# A minibinder against CheY

The target is the chemotaxis protein CheY from Pseudomonadota.

Target sequence: MYRLMIVDDSMIIRNRISRTTEEQFSVVCMAKNGKEAIDLCKKYQPDIVTIDLTMPEMDGIETIPKLLEVHPSVQILVVSALNDEATGLEALELGASGFLTKPFTENGLLKALNEIVEFIEEED

Starting binder sequence: QKKLTKRERAERLYELTEKLADRMLKSGKYKKVEFAVEFVGDSDDDEDNPIFIRMRPKLKKKNQ

Computed backbone of the complex, before any changes:
């Protein structure tokens, strides 16, 4: 199973994502902000990370290059509101593997995650 | 206020993503940049159908 870290400031959302993904992914850690995400990414070296860009305590955009610095092969799925497309595209420019608009369905989240982990299997 | 249809939003996102991919390719670091823009919701008629963008730049070589 691919190893997943979930980054979101809402415990309800973190638990929902964890429950949605637990049959296909090993949720190895959860972080409530970008600083915690960087520390946990160093420690657990997840294969894939979900990040909510709307976290109030840390700019989620600034977290992306720092995650890649401590774990260069990590795949990052960014979640952002549809009306904040510029921030989502900026995340892709900084090295995120995908951008998913809110609101999203459980099947939509799983589809996005499964497509991104194919990048790991296709790495030369 | 801008009131784009879901189709117009997807077209705009595709154009912006294509420009980003082109900019990355022109940087000289990547031999190609693959991307896709997809609807991933349960119904493509839903006004709030989520959009997923994936981007995979491929490095020219690891050490050459």
């Amino acid at each position: 199973m691919y190893r997943l870290m979930i980054v979101d400031d809402s415990m309800i959302i973190r638990n929902r994502i964890s429950r949605t993904t637990e049959e296909q992914f090993s949720v190895v850690c959860m972080a409530k902000n970008g600083k915690e995400a960087i520390d946990l990414c160093k420690k657990y070296q997840p294969d894939i990370v979900t990040i909510d860009l709307t976290m109030p305590e840390m700019d989620g955009i600034e977290t992306i290059p720092k995650l890649l610095e401590v774990h260069p092969s990590v795949q990052i799925l960014v979640v952002s509101a549809l009306n904040d497309e510029a921030t989502g595209l900026e995340a892709l420019e900084l090295g995120a593997s995908g951008f998913l608009t809110k609101p999203f369905t459980e099947n939509g989240l799983l589809k996005a995650l499964n497509e991104i982990v194919e990048f790991i299997e296709e790495e030369d | 206020q801008k009131k784009l249809t879901k189709r117009e939003r997807a077209e705009r996102l595709y154009e912006l993503t294509e420009k980003l991919a082109d900019r990355m390719l022109k940087s000289g670091k990547y031999k190609k940049v693959e991307f896709a823009v997809e609807f991933v919701g349960d119904s493509d008629d839903d006004e709030d159908n989520p959009i997923f963008i994936r981007m995979r730049p491929k490095l020219k070589k690891k050490n050459q």

Nothing here is measured: every structure and every effect on binding is a computed prediction.

## Helix 1 and the backbone of strand 2

In silico, trial 1, L16M/I51S, should lower affinity relative to the starting design, which remains the running best. On binder helix 1, M16 lies against target L89 as leucine does. On strand 2, S51 keeps the backbone hydrogen bonds to target T101. The contacts therefore do not explain the loss. Serine favors a strand less than isoleucine does, which may matter, but either change could be responsible.

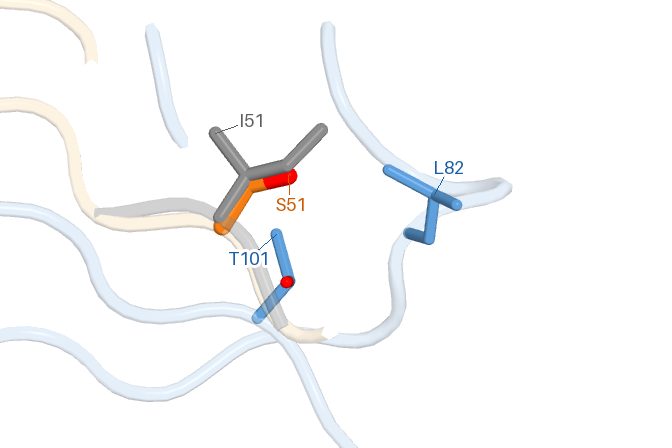
I51S with target L82 and T101, showing the old side chain in gray, the new one in orange and target residues in blue. Only one of the repeated predictions is pictured each time, with dashes for its possible hydrogen bonds; the discussion ignores those that don't recur across predictions.

Trial 2 is D22E, and the predicted call is no real difference. This helix 1 position has no lasting contact with the target as either aspartate or glutamate, and its charge is conserved. A salt bridge appears elsewhere, between binder E38 and target K111, without evident benefit. D22 stays.

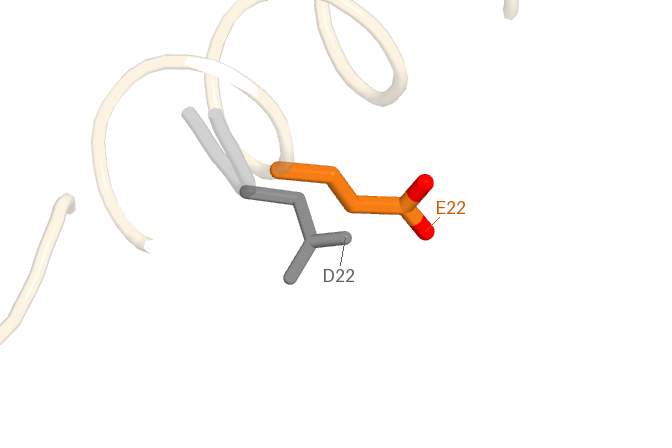
D22E, with no target residue near enough to be drawn.

In trial 3, L13Y makes for an essentially unchanged binder in the prediction. Leucine at this helix 1 position rests against target E85. Tyrosine keeps that contact, reaches target F99 and T101, and hydrogen-bonds to the backbone of target L82, while binder R56 loses its salt bridge to target E123. The added contacts bring no net gain, and L13 stays.

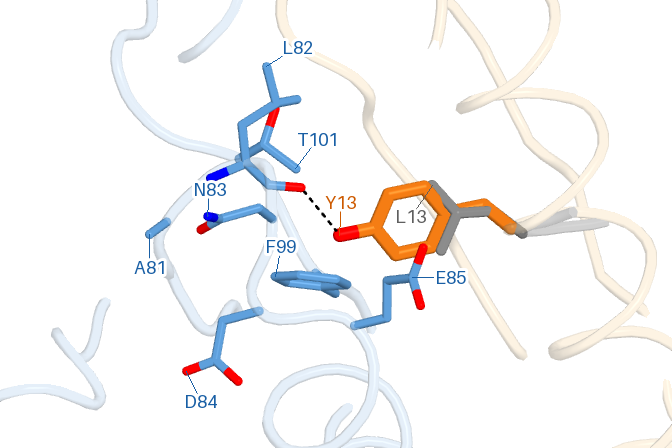
L13Y among target residues including L82, E85, F99 and T101.

## The hydrophobic side chains of strand 2

With M55F installed in trial 4, the binder is expected to prove superior. M55 pairs with target S97 through a backbone hydrogen bond. Phenylalanine preserves that bond and adds contact with target L92, so the rigid ring probably covers this hydrophobic spot better than flexible methionine. M55F is carried into the running best.

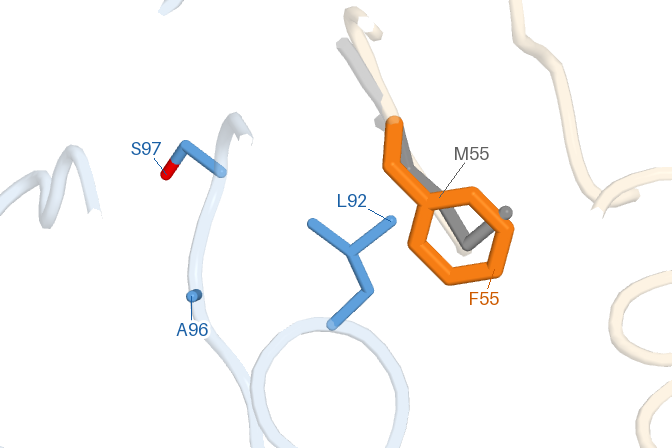
M55F beside target L92, A96 and S97.

In trial 5, predicted binding by the I53L variant resembles that of the running best. Both isomers sit against target L92 and F99 and share backbone hydrogen bonding with F99, suggesting that either hydrophobic shape fits. On helix 1, the salt bridge to target E85 passes from binder R12 to R9. The change is not kept.

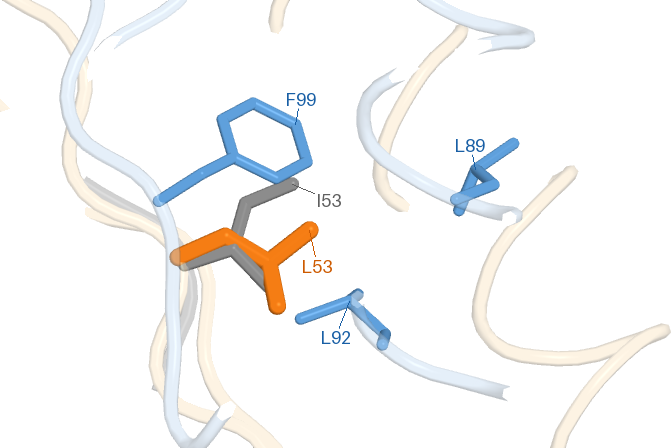
I53L with target L89, L92 and F99.

Trial 6, F52M, should not appreciably alter computed affinity. Binder F52 occupies a largely hydrophobic site formed by target L77, G98, A112, E115 and I116. Methionine retains only L77, A112 and I116, which suggests that these nonpolar contacts matter more than the aromatic ring itself. The running best keeps F52.

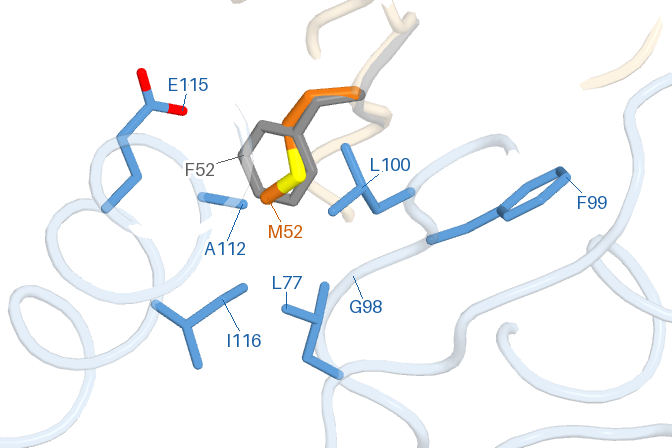
F52M with target residues including L77, G98, A112, E115 and I116.

## Where helix 1 and strand 2 meet target L92 and E93

Trial 7 combines L13V/L20Y/D48E/P50I, and the predicted call is much worse. In the running best, binder L13 and L20 lean on target E85 and E93, while binder loop residues D48 and P50 meet target P103 and F104. The variant cannot be placed reliably on the target, so its contacts are unknown. Disturbing the helix face and the loop together may be too much, but no single change can be blamed. All are dropped.

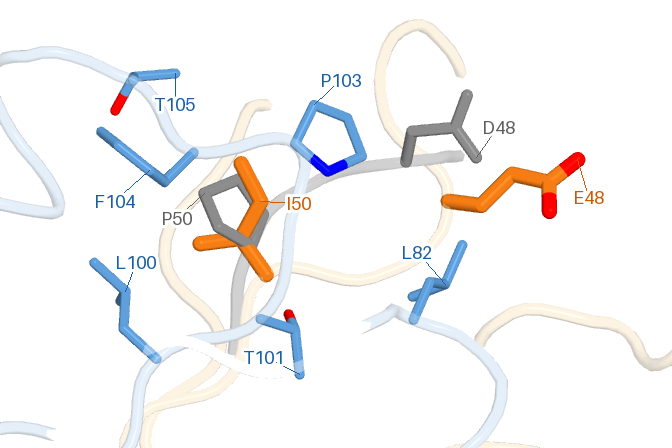
P50I and D48E near target residues including L100, P103, F104 and T105.

In trial 8, R23V/K31R/I53S/R54M is predicted to make for a far worse binder. Beforehand, binder R23 and R54 form salt bridges with target E93 and E115, I53 covers target L92 and F99, and binder K31 has no stable partner on the target. No dependable bound arrangement emerges for the variant. Removing two charge pairs along with a hydrophobic anchor is a plausible cause, and the running best stands.

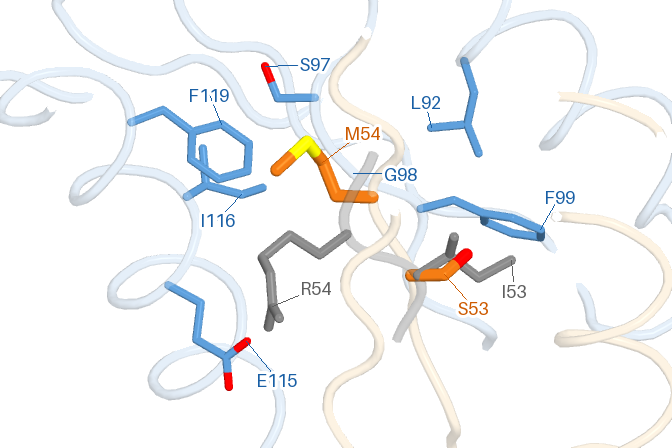
R54M and I53S, overlaid on the earlier design's pose, with target residues including L92, F99, E115 and F119.

With R23Y/F55M installed in trial 9, the binder is expected to prove inferior. Y23 only grazes target E93, where arginine makes a salt bridge, and neighboring binder M24 loses its contact with E93. Position 55 returns to methionine, which here does touch target L92, so any advantage of phenylalanine presumably lies in the quality of that fit. The reversal agrees with trial 4, and the lost charge pair may add to it. Neither change is kept.

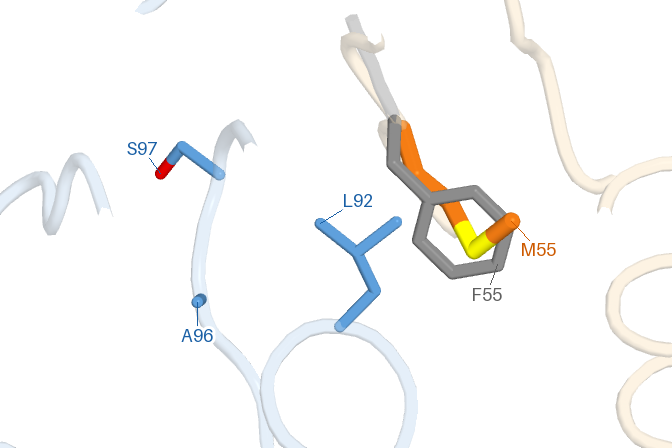
F55M next to target L92, A96 and S97.

## The strands and loops facing the target's C-terminal helix

In trial 10, modelled binding by the E38Q/F39L variant surpasses that of the running best. On binder strand 1, E38 holds a negative charge close to target E115. Glutamine is similar in size but neutral, and it hydrogen-bonds to E115. Position 39 makes no persistent target contact before or after. Elsewhere, binder R9 gains a salt bridge to target E85, and binder P50 reaches target L100. Relief of repulsion is the likeliest explanation, although E38Q is not tested alone. Both changes are carried forward.

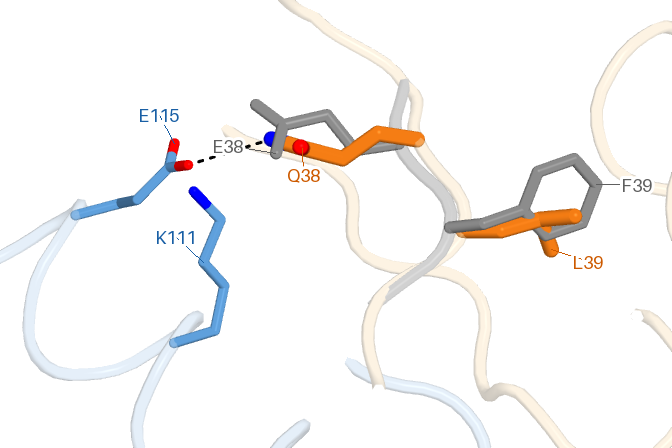
E38Q and F39L with target K111 and E115.

In silico, trial 11, K6F/Q38V/I53L/F55D, should sharply lower affinity. In the running best, binder K6 brushes target L82, Q38 bonds to target E115, and I53 and F55 both contact target L92. The variant has no trustworthy placement. Since I53L is tolerated alone in trial 5, suspicion falls on the others: aspartate would put a charge beside hydrophobic L92, and valine cannot make glutamine's side-chain hydrogen bond. The set is discarded.

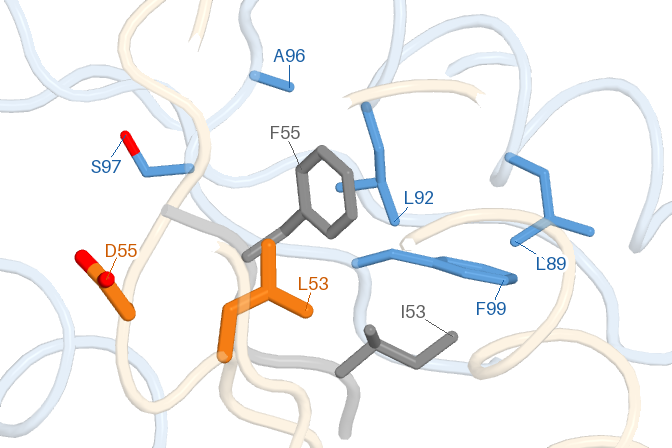
I53L and F55D, overlaid on the earlier design's pose, with target L89, L92, A96, S97 and F99.

Trial 12 is V40N/P50Q/F52Y/R54S, and the computed call is worse. In the binder's loop, N40 keeps little of valine's contact with target G108 and K111. On strand 2, S54 gives up arginine's salt bridges to target E115 and E118 and its contact with target F119. Binder Q50 adds a hydrogen bond to the backbone of target T105, and Y52 trades target I116 for G98, F99 and L100. The losses at 40 and 54 may outweigh those additions, though the effects cannot be separated. None is kept.

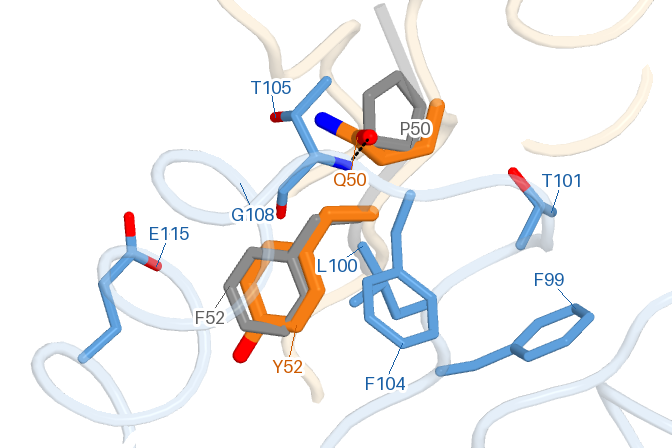
F52Y and P50Q with target residues including F99, L100, F104, T105 and E115.

In trial 13, P50H/R56Y makes for a much worse binder in the prediction. Binder R56, on strand 2, lies along target F119 and E122, hydrogen-bonds to the backbone of both, and forms a salt bridge with E122. Tyrosine retains only the side-chain contact with F119. In the loop, H50 still meets target F104 but exchanges L100 for T105. Losing arginine's hold on the acidic end of the target helix probably hurts, and losing proline's rigidity may too. The running best is unchanged.

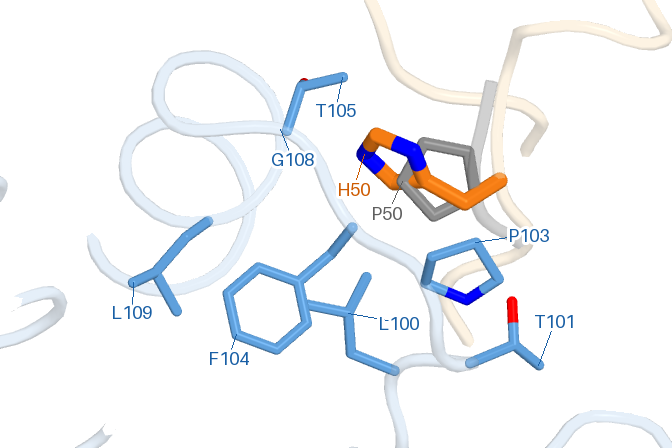
P50H with target residues including L100, F104 and T105.

With R23N/D42Q/P50M/R56V installed in trial 14, the binder is expected to prove markedly inferior. Binder N23 no longer reaches target E93, and Q42 only skims target N107 and T105, where aspartate sits against N107. V56 touches target F119 but lacks arginine's polar bonds. M50 adds target T105 and G108 to proline's contacts, without rescuing the design. As in trial 13, P50 and R56 are replaced together, so their shares remain uncertain. These changes are dropped.

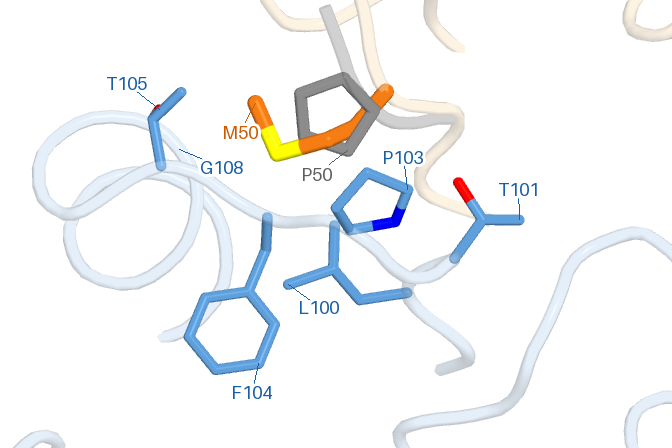
P50M with target residues including L100, F104, T105 and G108.

## The rim of helix 1 and the outer surface

In trial 15, predicted binding by the K19E variant is similar to that of the running best. Neither residue at this helix 1 position engages the target consistently, which probably explains why even a charge reversal is tolerated. K19 stays.

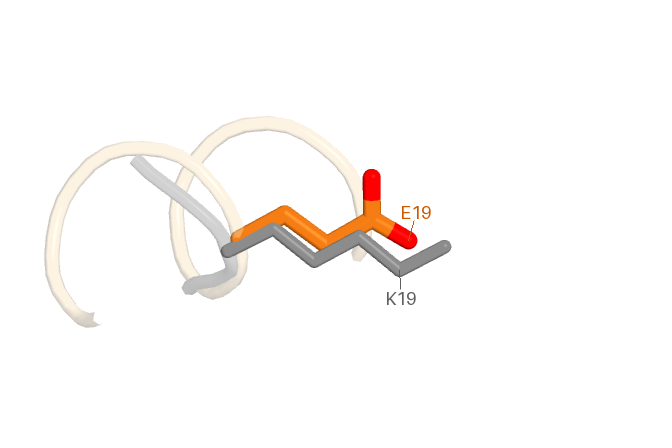
K19E, with no target residue close enough to show.

In silico, trial 16, R9S/E18K/D48L/L59K, should raise affinity for the target. On helix 1, S9 remains against target L82 but gives up arginine's salt bridge to target E85. Binder positions 18 and 59 have no regular target contact in either form, and L48, like the aspartate, only brushes target T105. Elsewhere, binder L16, I51 and F52 gain contact with target E85, T101 and G98, respectively. The changed residues' own contacts do not explain the gain. Closer seating may contribute, as may a more positive net charge opposite an acidic target. All four changes are carried forward.

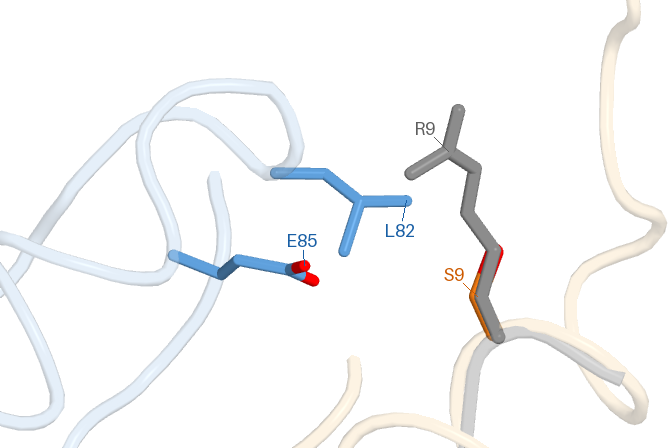
R9S beside target L82 and E85.

## The whole interface

The overall best is the trial 16 design, which carries R9S/E18K/E38Q/F39L/D48L/M55F/L59K and is predicted to bind far better than the start.

Final binder sequence: QKKLTKRESAERLYELTKKLADRMLKSGKYKKVEFAVQLVGDSDDDELNPIFIRFRPKKKKKNQ

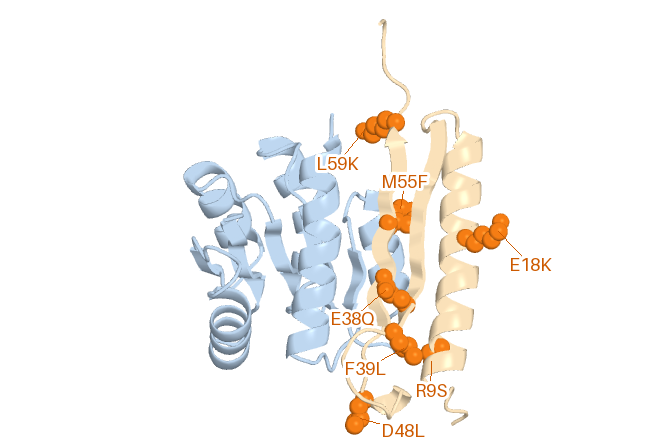
The final complex, with the target in pale blue, the binder in pale orange and side chains that differ from the start as orange spheres.

The predictions favor a binder strand that pairs with the target's sheet, with the backbones of positions 51, 53 and 55 bonded to target T101, F99 and S97. Its central side chains should be hydrophobic: phenylalanine or methionine at 52 for target L77, A112 and I116, isoleucine or leucine at 53, and preferably phenylalanine at 55 against target L92. Binder L13 and L16 on the helix and V40 and P50 in the loop extend this nonpolar surface.

Around that core, the predictions favor partners for the target's glutamates. Binder R12, R23, R54 and R56 pair with target E85, E93, E115 and E122, and neutral Q38, introduced with L39, appears to suit E115 better than an acid does. They argue against serine or aspartate in the strand's hydrophobic positions and against giving up R23, P50, R54 or R56, although all of that evidence comes from combined changes. Extra contacts alone, as with Y13, do not ensure better predicted binding.